# Fitting a minibinder to a peptidylprolyl isomerase

How can a small helical protein grip a surface that mixes oily side chains, exposed backbone and charges of both signs? Each calls for different chemistry, within a short distance of the others. That was the problem posed by this site on a peptidylprolyl isomerase from Ostreococcus tauri.

The target sequence: MPRREVGAKTIGAAVVALAPIVDDVLGSGVEPVRGIDVVRVNYETRIAGGGRVDAGKFFVFGVGAGEVVRGFDALVAGDESTPAMRAGGKRRAVVPASMAYGQRGAGCDKDGNNCRIPPGSDLEFYVELLEVK

The starting 89-residue binder: MLEELVEKVKESKDKEEKKEALEELMEYLENFKKEGKESEKDAKRLDRFIENLEAMKYYPKPLQVMYLLVLDNIIKQIESIIERQKEEQ

Backbone model:
């Protein structure tokens, strides 16, 4: 593992939930506007460096409305260092646990055990932005 | 109540039980909307939840993690609307 990315720009530490973007195909369509637009996506979630733990098709949410984890909002709507997606686009990015499910994890049984997404998991999201509604 | 409907969805054991539980939850939300107690913003959010629940009827089990967020958000949204209505009294 490299000590640090040599010569790399310091990504604004307080801003970026997403780093690095692993793969990015910008769509030709409309950009979603945070706080205004509703989007429809396909998505896949992997433990960073691991296996798939979630997936869905035709999922709908209001961008920036607190309906999904913060890192997923940032992945779609962009932030200071990451441009927004456009309809028709596809993006794969790593989201730190603090911007995802945190130390609680997700998909746990009633007792909070056996979580599909373990506590403290950094996640790799793959997203296809199908439509800005 | 709402929590029982959500729990029925989470605990459904096969495709038919899941569809039935989701339909009950969706009907609850539609009836809640007909009472006209929510703002237009709240109504649009409830519509998104209903759309996701409809899609969920056809997704293979087990439930996706993102849809567990939808179920939790439904409870929070309904509780928030009710609480605001008490403050308007």
């Amino acid at each position: 593992m490299p000590r640090r990315e040599v010569g790399a720009k310091t990504i604004g530490a307080a801003v970026v939930a997403l780093a690095p973007i692993v793969d990015d195909v910008l769509g030709s369509g409309v950009e979603p506007v945070r706080g205004i637009d509703v989007v429809r996506v396909n998505y896949e979630t992997r433990i960073a460096g691991g296996g798939r733990v979630d997936a869905g098709k035709f999922f709908v949410f209001g961008v920036g409305a607190g309906e999904v984890v913060r890192g997923f909002d940032a992945l779609v709507a962009g932030d200071e260092s990451t441009p927004a997606m456009r309809a028709g686009g596809k993006r794969r990015a790593v989201v730190p646990a603090s911007m995802a499910y945190g130390q609680r994890g997700a998909g746990c049984d009633k007792d909070g055990n056996n979580c599909r997404i373990p506590p403290g998991s950094d996640l790799e999201f793959y997203v296809e932005l199908l439509e800005v509604k | 109540m709402l929590e029982e409907l959500v729990e029925k969805v989470k605990e459904s054991k096969d495709k038919e039980e899941k569809k039935e539980a989701l339909e009950e939850l969706m009907e609850y939300l539609e009836n809640f909307k007909k009472e006209g107690k929510e703002s237009e913003k709240d109504a649009k959010r409830l519509d998104r939840f209903i759309e996701n629940l409809e899609a969920m009827k056809y997704y293979p089990k087990p439930l996706q993690v993102m849809y567990l967020l939808v179920l939790d958000n439904i409870i929070k949204q309904i509780e928030s609307i009710i609480e605001r209505q008490k403050e308007e009294q």

All structures and binding outcomes here came from computation, and none was measured. Each round tested one or two swaps against the incumbent, the best design up to that point.

## p.Arg48Met/p.Glu51Asp

Both swaps lay in binder helix 3. Arg48 rested against target Val38, Val60, Phe61 and Gly62 and paired with Glu67. Binder Glu51 touched target Val60 and formed salt bridges with Arg40 and Lys133.

Predicted affinity fell sharply. Methionine kept some packing but had no charge for Glu67, while the shorter aspartate reached only Lys133. Either loss could have been responsible.

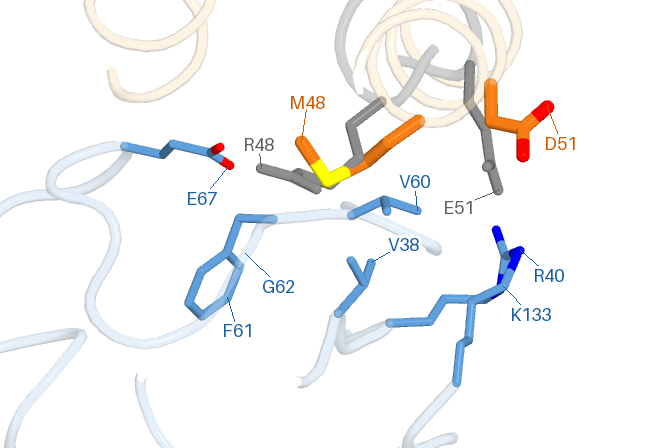
The p.Arg48Met/p.Glu51Asp swaps near target Arg40, Val60, Glu67 and Lys133, with old side chains gray, new ones orange and target residues blue. In every panel, a dashed line is a polar contact in that particular model; the discussion ignores those that don't recur across predictions.

## p.Gly36Asn/p.Gln64Gly

Of these binder loop residues, Gly36 had no lasting target contact and Gln64 leaned on target Ala55.

The variant ranked about level, so the incumbent stayed. Asn36 found no partner, and Gly64 only grazed the target. Backbone hydrogen bonds came and went elsewhere, perhaps balancing out.

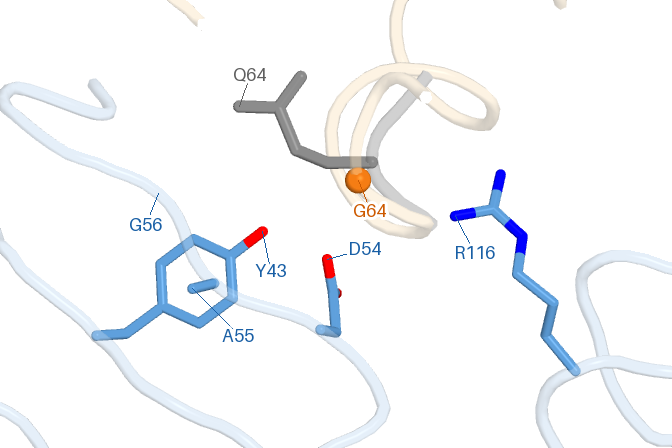
The p.Gln64Gly swap near target Asp54, Ala55 and Arg116.

## p.Ala55Leu/p.Glu88Asn

Neither binder Ala55, in helix 3, nor Glu88, at the end of helix 4, touched the target consistently.

The pair came out ahead in the prediction and became the incumbent. Leu55 now reached target Phe58, while Asn88 remained unengaged. Covering an aromatic ring with a longer hydrocarbon seemed the likelier cause, although neither swap was tested alone.

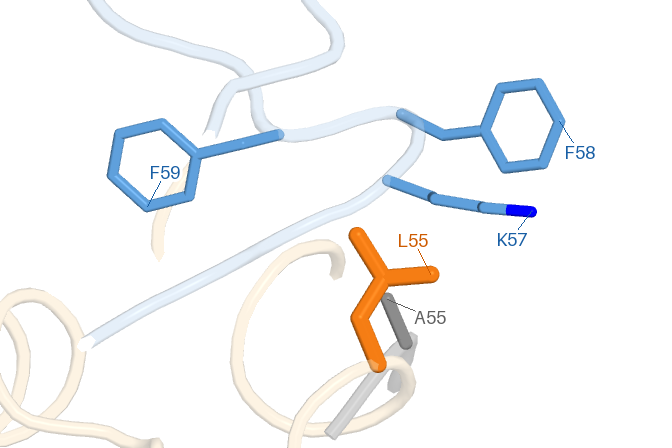
The p.Ala55Leu swap beside target Lys57, Phe58 and Phe59.

## p.Glu51Gly/p.Leu63Tyr

Binder Glu51 bridged to target Arg40 and Lys133. In the loop before helix 4, binder Leu63 shared a backbone hydrogen bond with target Ala55.

This design ranked far lower. Gly51 lost its hold on the target, and Tyr63 merely brushed Arg116. Lost charge pairing, a helix loosened by glycine and an altered loop were all plausible causes.

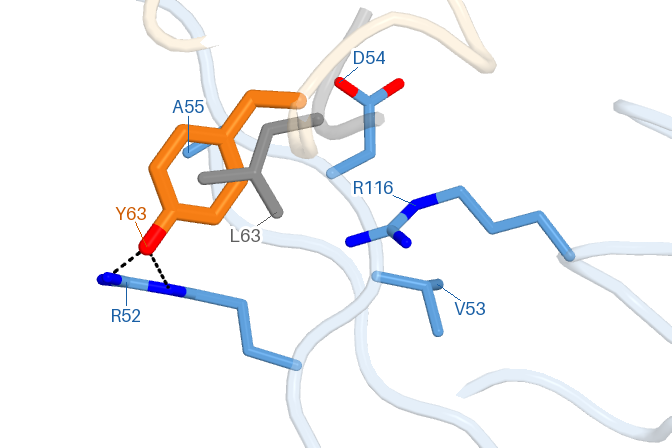
The p.Leu63Tyr swap near target Asp54, Ala55 and Arg116.

## p.Leu68Thr

Leu68, in binder helix 4, made only glancing contact with target Gly107.

The modelled interaction got weaker. Thr68 had no persistent contact, but so small a loss hardly explained the result. Threonine, branched close to the backbone, may have supported the helix less well.

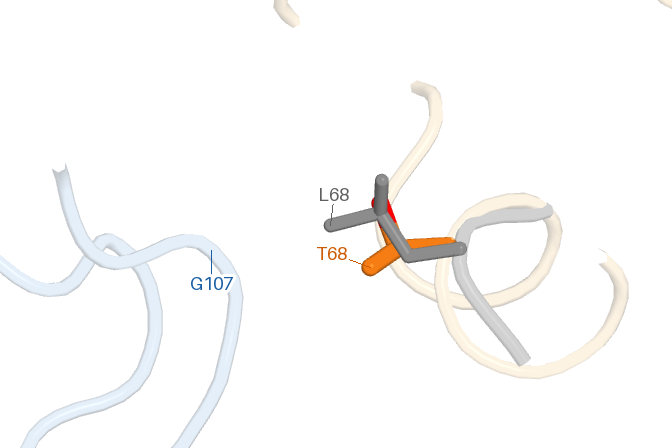
The p.Leu68Thr swap near target Gly107.

## p.Asn73Phe

Farther along helix 4, binder Asn73 hydrogen-bonded to the backbone of target Glu67.

The variant came out far behind in the prediction. Phe73 lay against target Glu67, Val68 and Val69, but the binder shifted, and its Val65 lost contact with target Asp54. A bulky ring was apparently a poor substitute for an amide able to bond with exposed backbone.

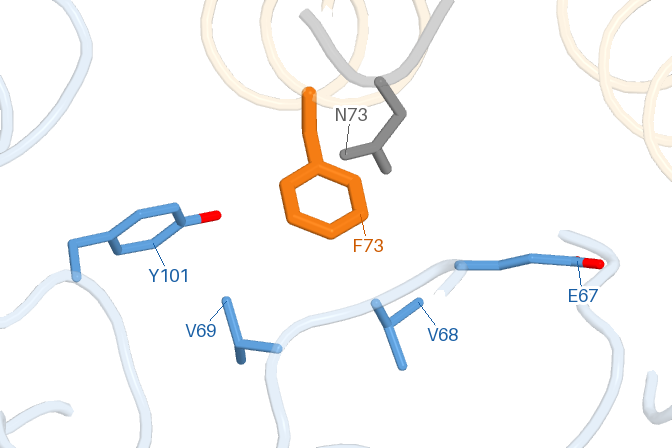
The p.Asn73Phe swap near target Glu67, Val68 and Val69, with the old binder superimposed on the new pose.

## p.Val65Trp

At the start of helix 4, binder Val65 nestled among target Asp54, Tyr101, Arg116 and Ile117, its backbone hydrogen-bonded to Asp54.

Predicted affinity fell. The binder moved, leaving Trp65 with just a backbone hydrogen bond to target Arg116 and pulling binder Met66 off target Tyr43. The indole was probably too large for this niche.

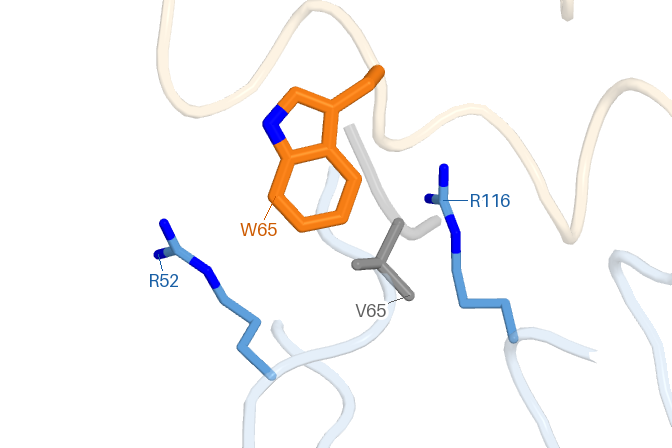
The p.Val65Trp swap near target Arg52 and Arg116, with the old binder overlaid on the new pose.

## p.Glu11Gly/p.Arg48Lys

Glu11, in binder helix 1, formed a salt bridge with target Lys110. Binder Arg48 lay across target Val38, Val60 and Phe61 while pairing with Glu67.

The design ranked much lower, and no reliable binding arrangement emerged. Lysine kept the charge but lacked arginine's broad, flat tip, while glycine removed an acid and may have loosened helix 1. Their effects could not be separated.

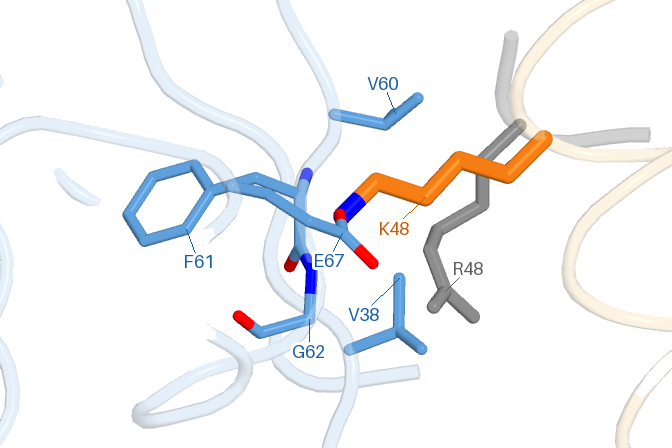
The p.Arg48Lys swap near target Val38, Val60, Phe61 and Glu67, with the variant placed on the earlier design's pose.

## p.Arg45Glu/p.Glu51Phe

In helix 3, binder Arg45 touched and paired with target Glu67, while binder Glu51 paired with target Arg40 and Lys133.

The modelled interaction got much weaker. Glu45 put a negative charge beside target Glu67, and Phe51 kept the Val60 contact without the salt bridges. Binder Glu11 also parted from target Lys110. Repulsion and lost attraction probably combined.

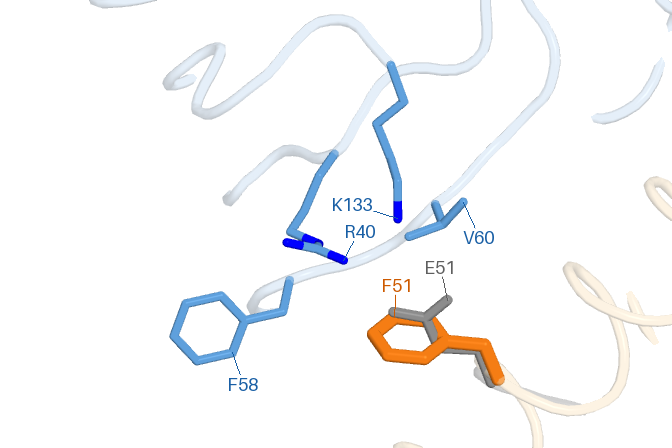
The p.Glu51Phe swap near target Arg40, Val60 and Lys133.

## p.Arg45Phe

This round changed binder Arg45 alone, replacing that partner of target Glu67 with a neutral ring.

Predicted affinity dropped steeply. Phe45 still touched Glu67, but the salt bridge was gone, as were the bonds from binder Glu11 to target Lys110 and from binder Asn73 to the Glu67 backbone. Avoiding repulsion seemed insufficient: the position appeared to need a positive charge.

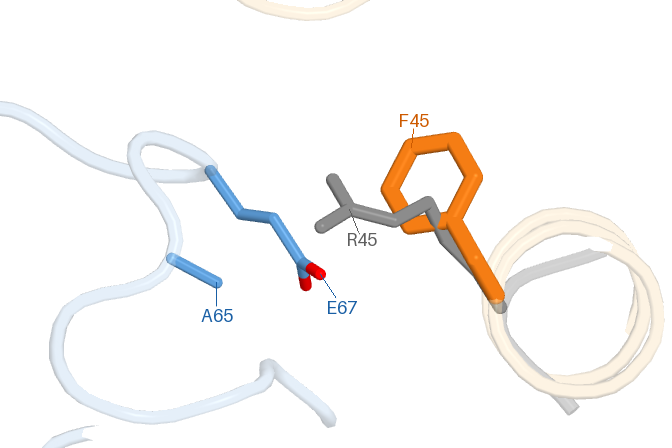
The p.Arg45Phe swap near target Ala65 and Glu67.

## p.Arg48Ile

Binder Arg48, which spanned target Val38, Val60, Phe61 and Glu67, was exchanged for a branched hydrocarbon.

The variant ranked far below the incumbent. Ile48 touched the valines but reached neither Phe61 nor Glu67. Together with the methionine and lysine variants, this suggested that arginine's length, shape and charge suited the site as a package.

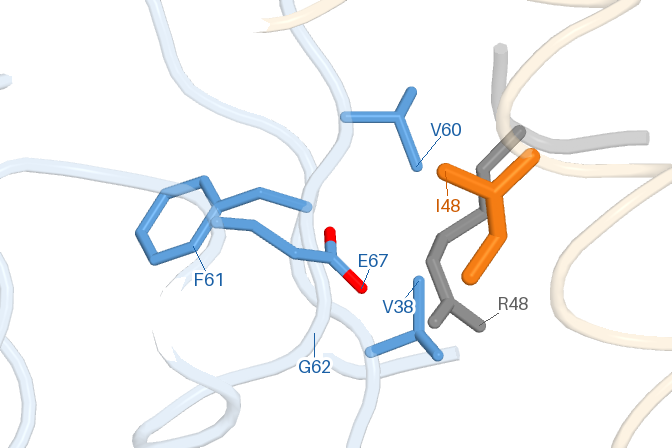
The p.Arg48Ile swap near target Val38, Val60, Phe61 and Glu67.

## p.Tyr67Trp/p.Leu69Glu

In binder helix 4, Tyr67 rested on target Phe59, and Leu69 on target Val68 and Tyr101.

The pair finished far behind in the prediction. Trp67 stayed on Phe59. Glu69 kept Tyr101 and gained a salt bridge with target Arg104, but lost Val68. Placing a charge on an oily patch may have cost more than that bridge returned, though the tryptophan could also have contributed.

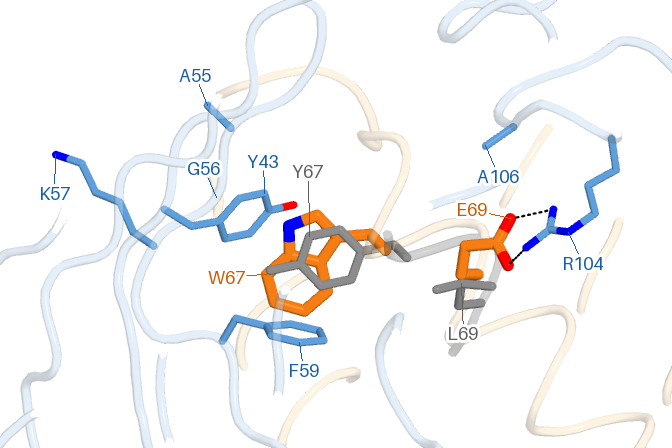
The p.Tyr67Trp/p.Leu69Glu swaps near target Phe59, Arg104 and Ala106.

## p.Leu69Tyr

Here binder Leu69 alone, the contact for target Val68 and Tyr101, became aromatic.

The modelled interaction weakened greatly. Tyr69 lay against target Glu67, Val68 and Val69 and no longer met Tyr101. Leucine's compact, nonpolar shape probably fitted a space that the longer ring could not.

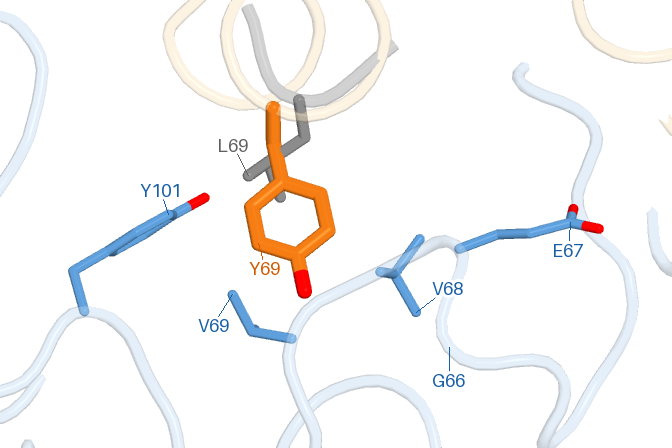
The p.Leu69Tyr swap near target Glu67, Val68, Val69 and Tyr101.

## p.Asn52Trp/p.Met66Trp

Asn52, in binder helix 3, touched target Phe59 and hydrogen-bonded to the Val60 backbone. Met66, in helix 4, reached into a hydrophobic pocket of target Tyr43, Phe59, Val68 and Phe72.

The design ranked far lower, and its placement on the target was uncertain. Either tryptophan might have overcrowded the center of the interface.

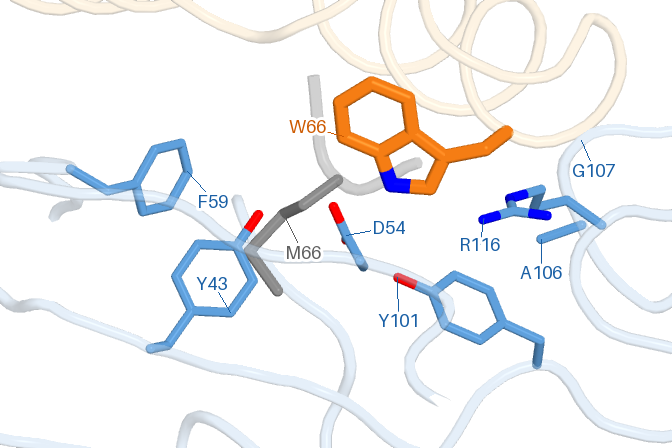
The p.Met66Trp swap near target Tyr43, Phe59 and Tyr101, with the variant set onto the earlier design's pose.

## p.Met66Leu

Binder Met66, which filled that pocket and bonded through its backbone to target Asp54, next became leucine.

Predicted affinity declined. Leu66 kept the same partners, although binder Leu69 slipped off target Tyr101. The contacts explained little, but methionine's flexible, unbranched chain may have fitted more closely than a branched or bulky one.

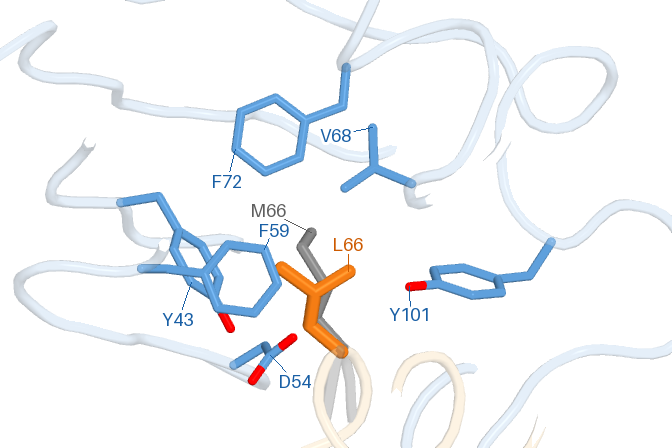
The p.Met66Leu swap among target Tyr43, Phe59, Val68 and Phe72.

## p.Val65Phe/p.Leu69Asn

Binder Val65 and Leu69 both touched target Tyr101, with the valine also meeting Asp54, Arg116 and Ile117, and the leucine meeting Val68.

This variant came out far behind in the prediction, with no dependable pose. Crowding at binder position 65 and lost hydrophobic contact at 69 would both agree with earlier rounds, but neither was isolated here.

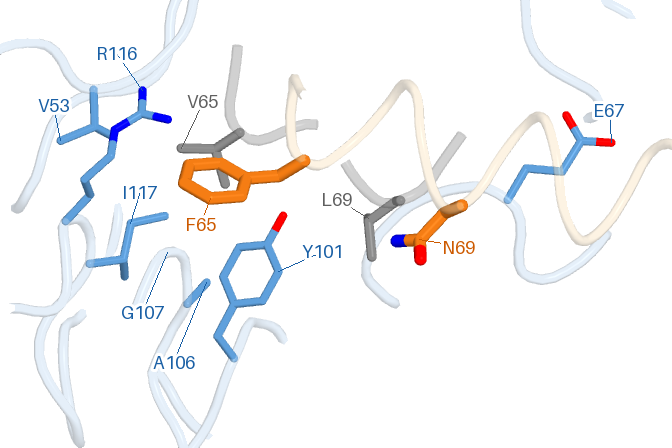
The p.Val65Phe/p.Leu69Asn swaps near target Tyr101, Arg116 and Ile117.

## p.Leu63Ile

Binder Leu63, the loop residue whose backbone bonded to target Ala55, was replaced by its isomer.

The design ranked lower. Ile63 touched target Ala55 and Lys57, but the binder shifted, separating its Val65 from target Asp54 and its Glu51 from target Lys133. Like tyrosine earlier, isoleucine lost the backbone bond, suggesting a loop sensitive to side-chain shape.

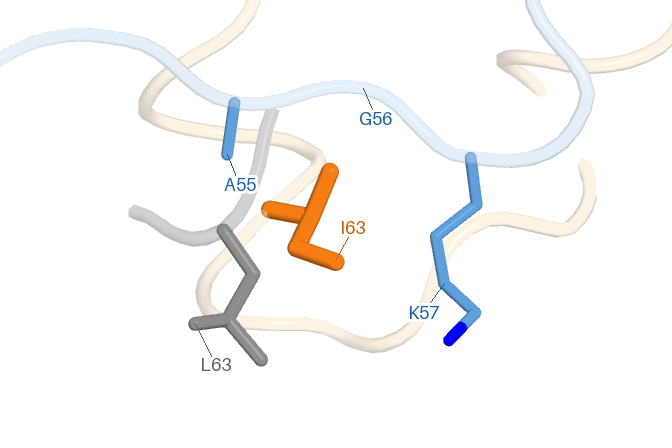
The p.Leu63Ile swap near target Ala55, Gly56 and Lys57, with the old binder aligned to the new pose.

## p.Val65Pro

Binder Val65 sat against target Asp54, Tyr101, Arg116 and Ile117, with a backbone hydrogen bond to Asp54.

Predicted affinity rose, and this variant became the incumbent. Pro65, lacking an amide hydrogen, gave up that bond but kept the packing and added target Ala106. Binder Gln64 gained contact with target Asp54 and a hydrogen bond to the Ala55 backbone. Proline often suits the start of a helix, and its compact ring probably steadied this turn while fitting where aromatics had not.

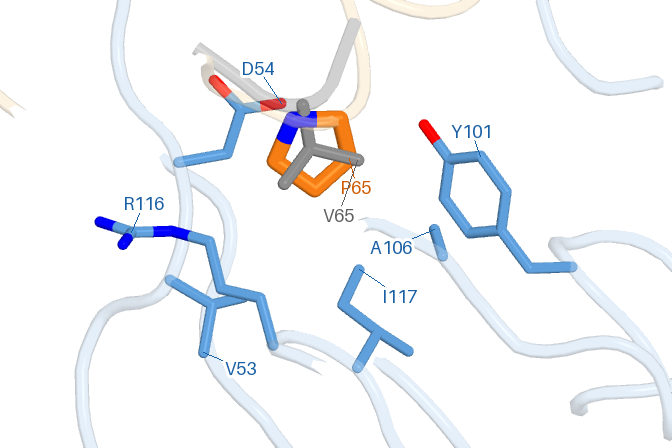
The p.Val65Pro swap among target Asp54, Tyr101, Ala106, Arg116 and Ile117.

## The resulting design and what the target wants

The best design carried p.Ala55Leu/p.Val65Pro/p.Glu88Asn. It ranked far above the starting binder, with a confidently predicted interface.

Its sequence: MLEELVEKVKESKDKEEKKEALEELMEYLENFKKEGKESEKDAKRLDRFIENLELMKYYPKPLQPMYLLVLDNIIKQIESIIERQKENQ

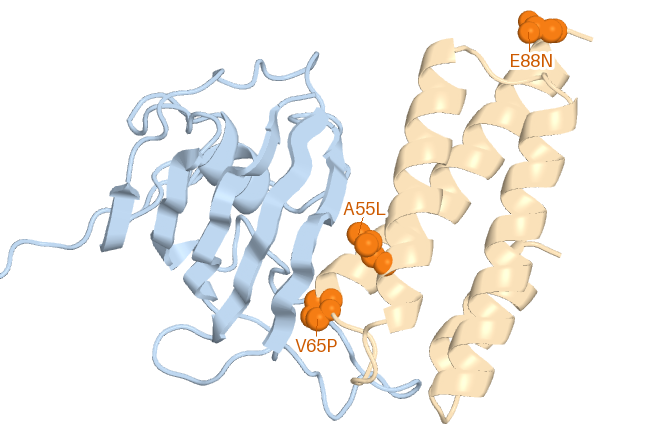
The whole final complex, with the target pale blue, the binder pale orange and side chains that differ from the start as orange spheres.

The predictions favored a closely fitted hydrophobic center on binder helix 4: flexible Met66 in the pocket of target Tyr43, Phe59, Val68 and Phe72, leucine at 69 against target Val68 and Tyr101, and compact proline at 65. Binder Tyr67 and Val70 covered target Phe59, and Leu55 extended the packing to target Phe58, though its benefit was seen only alongside Asn88.

Around that center, the predictions favored matched polar groups. Binder positions 45 and 48 did best with arginines facing target Glu67. Glutamate at 51 paired with target Arg40, and glutamate at 11 with target Lys110, although neither was changed alone. Small amides at binder 52 and 73 bonded to exposed target backbone. Leucines at binder 63 and 68 were best retained despite their modest side-chain contacts.

The changes to avoid, by these predictions, were aromatic bulk at binder positions 65, 69 and 73, loss of either arginine and, less certainly, polar residues at 69. Throughout, new contacts rarely made up for disturbing a salt bridge or a snug fit.